Mutations in a minibinder against RNA polymerase subunit sigma-24

The target was RNA polymerase subunit sigma-24 from Bacteroidota, or possibly one domain of it: MNYNSANRLSDKQLVERVLRGDHHAFGLIVKDTQKLVGQIVGRMISHAEDRKDIIQDVYLKTFKHLSGFRHAAKLSTWIGNIAYNTCINFLKRRRLRVVGDEGFPEAAAHDYDGGTEALIEGRELAGIIAARIEELPPLYKMLLVLFHQEGLSYSDIGQITSLPEGTIKSYLFRARKQLKESVLMQYKKDEL

Starting binder: MSEKEIIKKEVNELKRFVSILLILLQIMLDSTSNEEDRKEIEKAETAAEDIFKYLVKVEEKLQ

Computed backbone of the complex, before any changes:
């Protein structure tokens, strides 16, 4: 039995309903995209109140500009681009850089569950890696999460970020290299 | 927390571990030039990807 989106409205149907004034259809768009938007905003923006405000702004912009959506990409990817650009503009107003080559201020440590007792008891390596991922520059962290954890294609990420595929591959390579170096420092260089 | 919510949490934790394994395998590929070694790492990567896809399906059934 096929349980994919057979029982769900397509992007085109959702958009058409919203544009005709169907208030529930926009709620379905939010429900369908909030995980991706949360991952983008959560990795780019450290302060919880700022993340909340930015997510609200993303969906206000989504609603405002929905009539301009041309179905050249998935609706979720188009909204992901709005989320990404909203984060970039927020960081620019704070004069913060988002790419790792230029450095990113480390003032933005945020709360997370990386140190739970269950993780300590037997899953120490995975916990170390998760914590080191959270320390990466915002753009590197977001790209790692979208590509490796959310499974987005280079094409999807390119549509979200407006970055060329070669640039995305280069940034992912640098992010993984920085992660490798950070993990190795924590494990000590003493072979045993 | 209900039993269903506990199981959802455990499945999500397994997905996280497998995704971290996938990152580690790609880091190994980044550092490995020997073609036979790369093929062995790619076999492990394929197996981990299959496990990840299975966990996604299990997660969907828990909704």
């Amino acid at each position: 039995m096929n349980y994919n989106s057979a029982n769900r409205l397509s992007d085109k149907q959702l958009v058409e309903r919203v544009l005709r004034g169907d208030h529930h259809a926009f709620g379905l768009i939010v429900k369908d995209t909030q995980k991706l938007v949360g991952q983008i905003v959560g990795r780019m923006i450290s302060h919880a109140e700022d993340r909340k405000d930015i997510i609200q702004d993303v969906y206000l912009k989504t609603f405002k500009h929905l009539s301009g959506f041309r179905h050249a990409a998935k609706l979720s990817t188009w909204i992901g681009n709005i989320a990404y650009n909203t984060c970039i503009n927020f960081l620019k107003r704070r004069r913060l850089r988002v790419v790792g080559d230029e450095g990113f201020p480390e003032a933005a440590a945020h709360d997370y569950d990386g140190g739970t007792e269950a993780l300590i008891e037997g899953r120490e390596l995975a916990g170390i890696i998760a914590a080191r991922i959270e320390e990466l520059p915002p753009l590197y962290k977001m790209l790692l999460v979208l590509f490796h954890q959310e499974g987005l294609s280079y094409s999807d990420i390119g549509q979200i970020t407006s970055l060329p595929e070669g640039t995305i591959k280069s940034y992912l390579f640098r992010a993984r290299k920085q992660l490798k170096e950070s993990v190795l420092m924590q494990y000590k260089k003493d072979e045993l | 927390m209900s039993e269903k919510e506990i199981i959802k949490k455990e499945v999500n934790e397994l997905k996280r571990f497998v995704s971290i394994l996938l990152i580690l395998l790609q880091i190994m590929l980044d550092s490995t030039s020997n073609e036979e070694d790369r093929k062995e790492i790619e076999k492990a990567e394929t197996a981990a990807e299959d496990i990840f896809k299975y966990l996604v399906k299990v997660e969907e059934k828990l909704q």

Every structure and outcome here reflects a computational prediction of the interface, not a laboratory measurement.

1. The first variant changed N to S at binder position 34, a loop site with no stable contact with the target. Its predicted affinity held steady, and the starting design remained the parent. S34 did not engage the target either, so the exchange of small polar side chains probably went unnoticed at the interface.

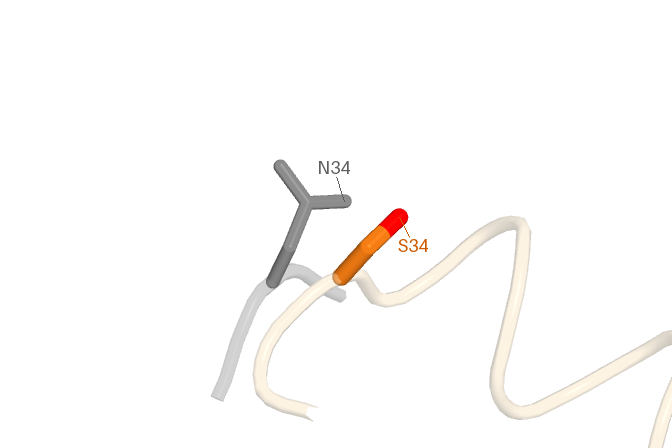
N to S at position 34, with the old side chain gray and the new one orange; target residues, blue in other close-ups, are too distant to appear. Here and below, any dashes link polar atoms that lie close in one sampled model; the text follows the consensus of the predictions, so the two can differ.

2. Next came E to R at position 60, in the binder's second helix, where the glutamate had no regular partner on the target. The modelled association was on par with the parent's, and the mutation was left behind. R60 found no partner either, which may explain why reversing the charge mattered so little.

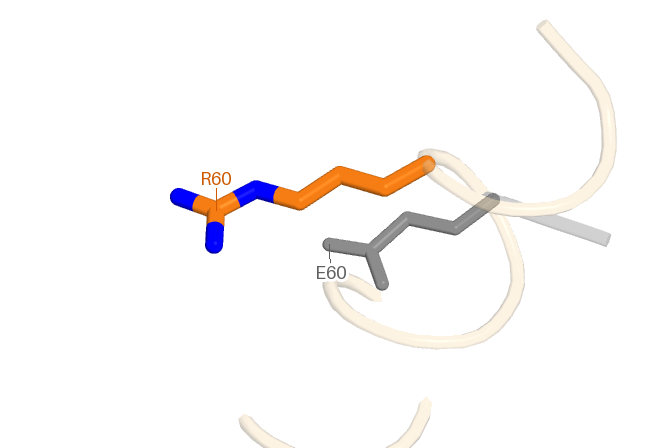
E to R at position 60, with no target residue near enough to show.

3. Two mutations were made in the first helix, S to G at position 19 and D to E at position 30. S19 had rested against target Q149, while D30 lay on target F173 and formed a salt bridge with target R176. With both in place, the target was predicted to be held more tightly, and this variant became the parent. G19 only grazed target H148 and Q149, and E30 kept the aspartate's contacts while also packing against R176. Elsewhere, binder K15 gained a salt bridge to target E150, and binder F52 settled against target E150 and G151. A longer acid may have reached the arginine more comfortably, and glycine may have let the helix sit closer, but this variant could not separate the two.

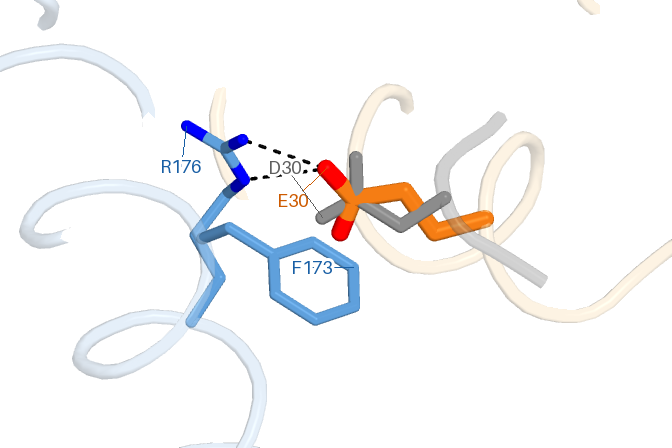
D to E at position 30, beside target F173 and R176.

4. This variant combined F to M at position 17, L to M at 22, I to V at 23 and E to V at 60. In the parent, F17 lay against target A126, L22 brushed target H148, I23 packed against that histidine, and E60 was unengaged. Predicted affinity declined, so the parent was kept. M17 only skimmed A126, while the other positions behaved much as before. Looser packing at 17 or the smaller side chain at 23 could have been responsible, though neither was tested alone.

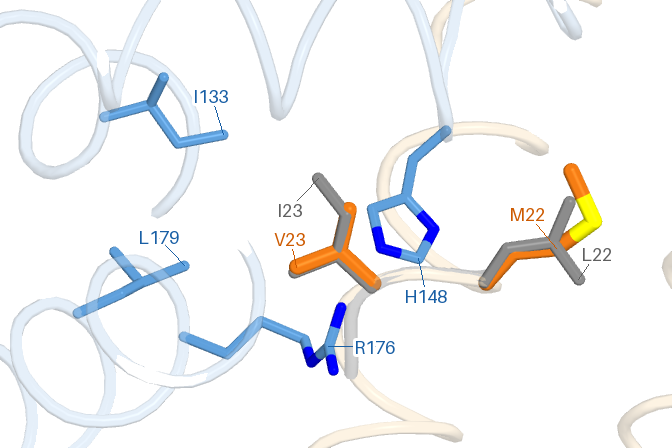
I to V at position 23 and L to M at 22, with target I133, H148, R176 and L179.

5. The unengaged glutamate in the second helix was changed again, this time E to W at position 60. For the binder carrying tryptophan, the computed association matched the parent's, and the mutation was not retained. W60 did lean against target R8, but contact with a flexible loop arginine apparently added little.

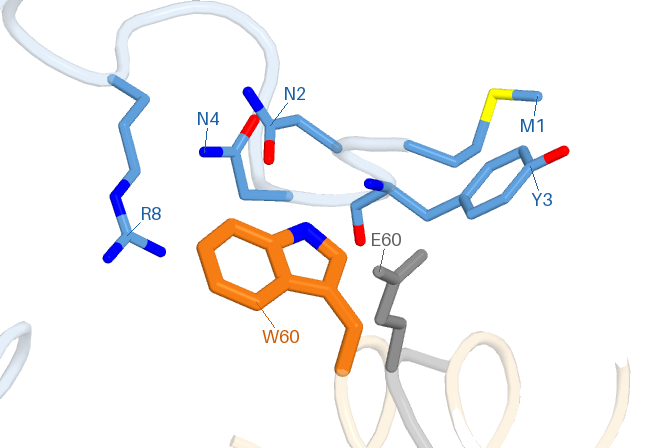
E to W at position 60, near target Y3, N4 and R8.

6. K to E at position 15 was paired with F to M at position 17. K15 had bridged to target E150 while sitting near the like charge of target K35, and F17 had rested on target A126. With this pair, the target was expected to be held far more weakly, and the parent stayed. The variant could not be placed reliably on the target, so its contacts were unknown. An acid facing E150 would plausibly turn attraction into repulsion, although M17, also present in variant 4, may have contributed.

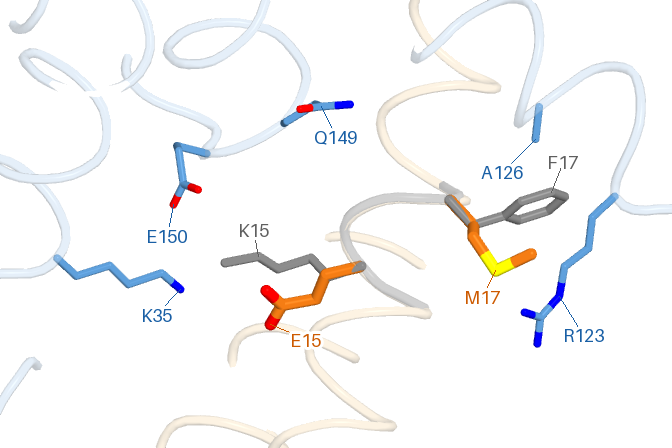
K to E at position 15 and F to M at 17, overlaid on the parent's pose near target K35, A126 and E150.

7. F to Q at position 52 replaced a ring on the second helix that had lain across target Q149, E150 and G151. Predicted affinity improved, and the variant became the parent. Q52 still packed against G151 and now hydrogen-bonded to the backbone of target H148. Binder K15, R16 and E59 gained packing against target E150, Q149 and K35, respectively, while binder E30 lost its packing against target R176 but kept the salt bridge. The end of a target helix tends to expose backbone carbonyls, which probably suited an amide better than a phenyl ring.

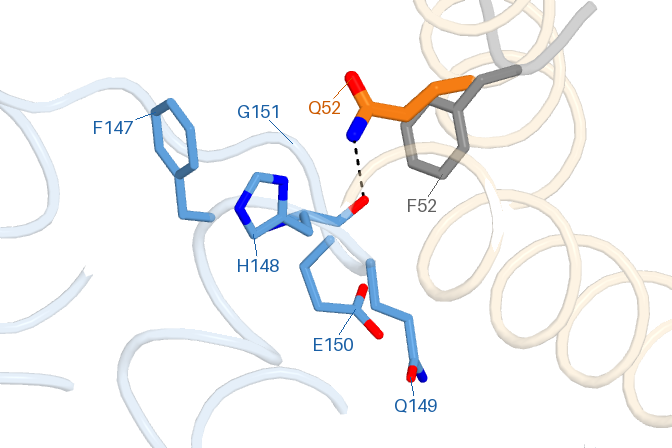
F to Q at position 52, alongside target F147 through G151.

8. E to R at position 60 was tried on the new parent, where E60 still had no lasting target contact. The modelled association was again level with the parent's, and nothing was carried forward. R60 stayed unengaged. Packing of binder K15 against target E150 and of binder I20 against target A126 fell away, apparently at little cost.

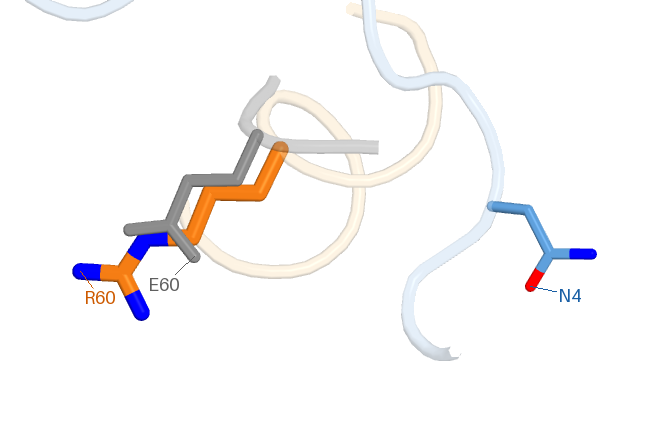
E to R at position 60, with target N4.

9. E to D at position 30 restored the starting residue where the glutamate had rested on target F173 and paired with target R176. With the shorter acid, the target was predicted to be held more weakly, so E30 stayed. D30 made the same kinds of contact. Binder Q26 gained packing against target H148, and binder Q52 traded its contact with target G151 for a hydrogen bond to the backbone of target Q149. These shifts did not explain the decline, but the extra methylene evidently helped, perhaps by improving the salt bridge's geometry.

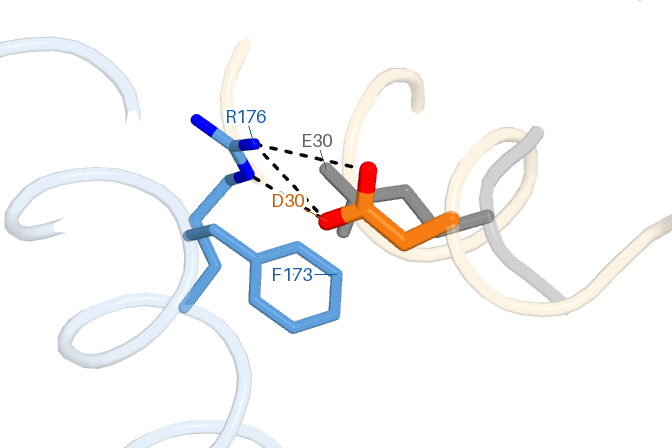
E to D at position 30, next to target F173 and R176.

10. S to D at position 31 replaced a serine that had hydrogen-bonded to target K180. Computed affinity held steady, and the parent was unchanged. D31 formed a salt bridge with K180, and binder I23 gained contact with target R176, while binder I20 and Q52 lost their packing against target A126 and G151, respectively. An exposed ion pair may have been worth little more than the hydrogen bond it replaced.

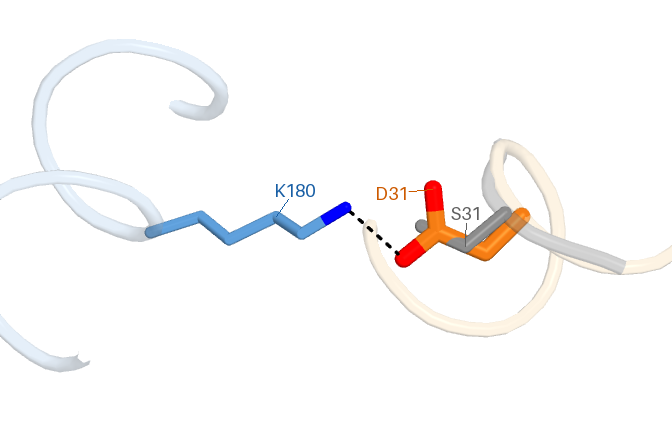
S to D at position 31, with target K180.

11. V to N at position 56 altered a second-helix residue that had only grazed target E150. The predicted association was comparable to the parent's, and valine was kept. N56 was just as marginal a contact, which probably explained the tolerance. Binder Q26 and Q52 shifted as in variant 9, and binder K15 lost its packing against E150.

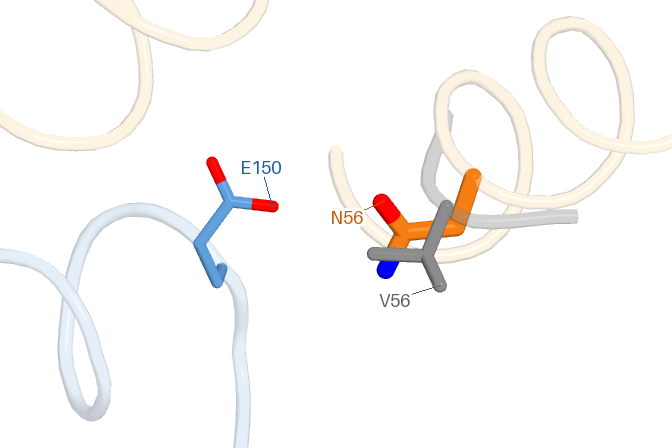
V to N at position 56, near target E150.

12. This variant carried E to Y at position 13, G to E at 19, E to K at 59 and K to R at 61. E13 had been unengaged, G19 had skimmed target H148 and Q149, and K61 had brushed target N4. E59 had packed and formed a salt bridge with target K35, close to the like charge of target E150. With these changes, the expected hold on the target was far weaker, and they were discarded. No dependable binding pose emerged. A lysine facing K35 or a glutamate crowded into the glycine's space could each have been disruptive, but neither was isolated.

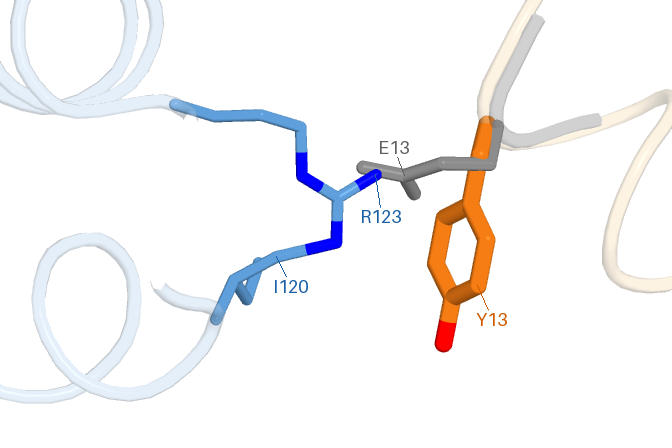
E to Y at position 13, overlaid on the parent's pose beside target I120 and R123.

13. The first helix received N to R at position 12, E to Y at 13, I to V at 20 and L to A at 24. N12 had hydrogen-bonded to target K35, E13 had no partner, I20 lay on target A126 and I129, and L24 also met I129. Predicted affinity declined sharply, and the parent stood. Neither R12 nor Y13 engaged the target, A24 scarcely reached I129, and binder Q52 came off target G151. V20 kept the isoleucine's partners and added target A130. Losing the hydrogen bond while thinning the hydrophobic face was a plausible cause.

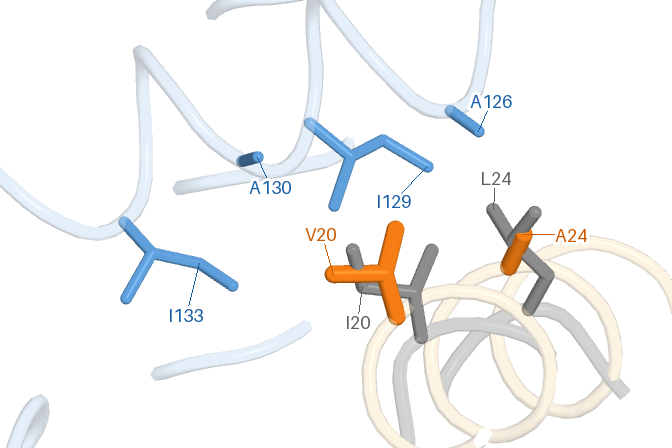
I to V at position 20 and L to A at 24, facing target A126, I129, A130 and I133.

14. Next were K to S at position 4, K to F at 15, I to V at 27 and E to S at 30. K4 had been free of the target, whereas K15 packed against target Q149 and E150 and paired with the latter. I27 lay on target R176 and K180, and E30 engaged target F173 and R176. The modelled association was strongly disfavored relative to the parent, which was retained. The binder's placement was too uncertain to read contacts from. Removing the salt-bridging residues at 15 and 30 seemed the likeliest cause, although the effects could not be apportioned.

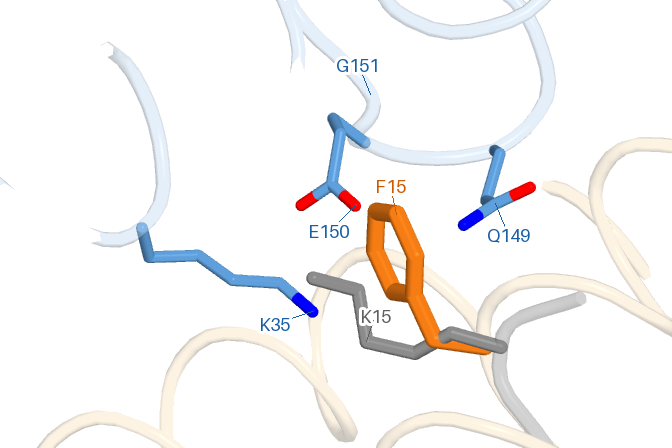
K to F at position 15, overlaid on the parent's pose with target K35, Q149, E150 and G151.

15. This variant brought together R to K at position 16, S to D at 31, E to R at 60 and K to A at 61. R16 had rested on target Q149, S31 had hydrogen-bonded to target K180, E60 was unengaged, and K61 grazed target N4. With this set, the target was predicted to be held more tightly, and the variant became the parent. K16 stayed on Q149, D31 formed a salt bridge with K180, R60 brushed target Y3 and R8, and A61 brushed Y3. Binder Q52 exchanged its packing against target G151 for a hydrogen bond to the Q149 backbone, and binder K15 lost packing against target E150. The mutations at 31 and 60 had each been neutral alone, so the gain presumably came from 16, 61 or the combination.

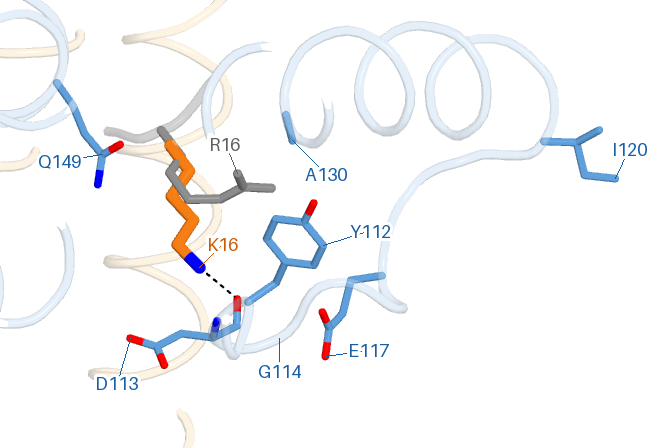
R to K at position 16, with target residues including D113, E117, I120 and Q149.

16. Q to L at position 63 changed the binder's terminal residue, which had lightly touched target Y3, K31 and D32. Predicted affinity declined, and glutamine was kept. L63 still skimmed K31 and D32 but no longer Y3, and binder Q52 lost its hydrogen bond to the backbone of target Q149. Leucine may have suited these charged surroundings poorly, though such faint contacts offered only a partial explanation.

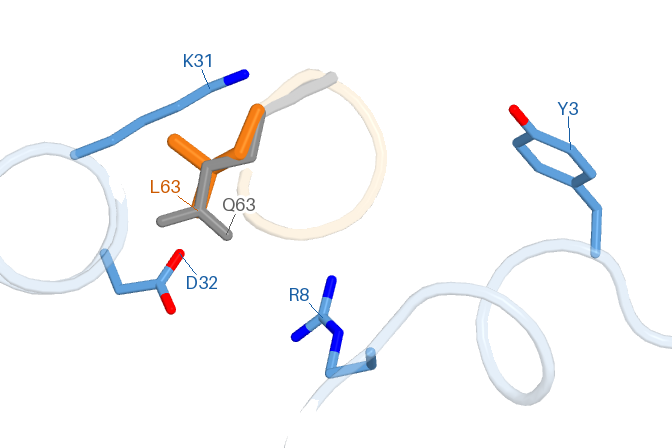
Q to L at position 63, near target Y3, R8, K31 and D32.

17. N to H at position 12 came with I to Y at 20, L to E at 22 and Q to A at 52. N12 had hydrogen-bonded to target K35, I20 lay on target I129, L22 grazed target H148, and Q52 bonded to the backbone of target H148 and Q149. The computed association was heavily disfavored, and the parent remained. H12 preserved the bond to K35, Y20 spread across target A126, I129, A130 and I133, and E22 brushed target F147 and H148. Binder D31 added packing against target K180, but A52 lost touch with the target. The missing backbone bonds, a crowded tyrosine or a charge at 22 could each have outweighed the broader contact.

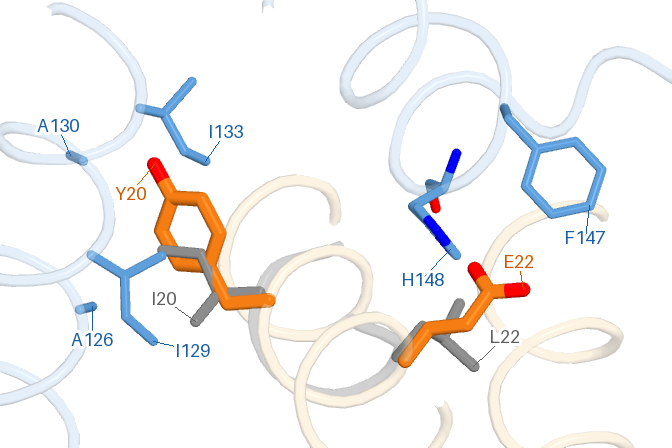
I to Y at position 20 and L to E at 22, with target A126, I129, A130, I133, F147 and H148.

18. This variant combined K to I at position 9, E to A at 13, R to K at 60 and Q to L at 63. K9 and E13 had no stable partners, R60 had skimmed target Y3 and R8, and Q63 had skimmed target Y3, K31 and D32. With these mutations, the target was expected to be held more weakly, and they were not adopted. I9 and A13 stayed unengaged, K60 made a backbone hydrogen bond with R8, and L63 lightly touched R8, K31 and D32. Binder E59 lost its packing against target K35. L63 was the natural suspect, having been unfavorable alone.

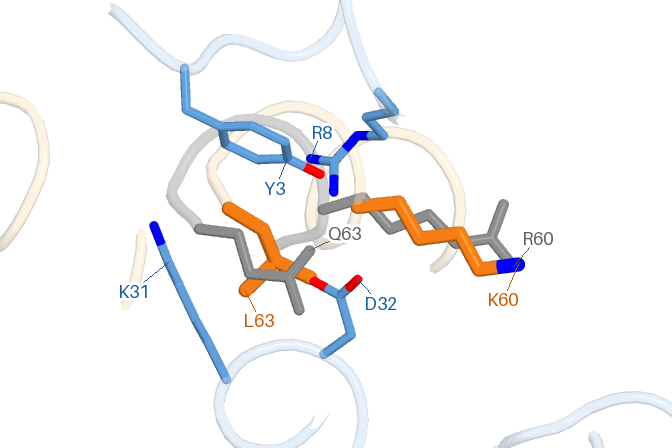
Q to L at position 63 and R to K at 60, near target Y3, R8, K31 and D32.

The best design was variant 15, with a confidently modelled interface and predicted binding far better than the start's. It carried G19, E30 and Q52 from earlier parents, together with K16, D31, R60 and A61.

Final binder: MSEKEIIKKEVNELKKFVGILLILLQIMLEDTSNEEDRKEIEKAETAAEDIQKYLVKVERALQ

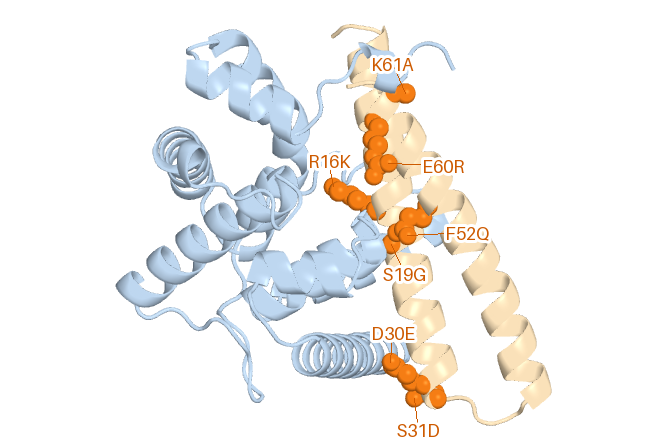
The final complex, with the target pale blue, the binder pale orange and side chains that differ from the start as orange spheres.

Overall, the predictions favored a first helix with a substantial hydrophobic face: binder F17, I20 and L24 against target A126 and I129, binder I23 and the polar Q26 against target H148, and binder I27 along target R176 and K180. They favored complementary charges around that face, with binder K15 opposite target E150, binder E59 opposite target K35, and glutamate rather than aspartate at 30 for target R176. Either serine or aspartate at 31 served target K180. At binder position 52, a glutamine able to bond to the target backbone was preferred to phenylalanine. The best design also kept a hydrogen-bonding residue at 12 and a glycine at 19, though neither was tested alone.

The predictions disfavored leucine at 63, along with combinations that removed the charge pairs, trimmed the hydrophobic face or gave up Q52. Single mutations at binder positions 34, 56 and 60 made little difference, and added contact alone was no guarantee of better predicted binding.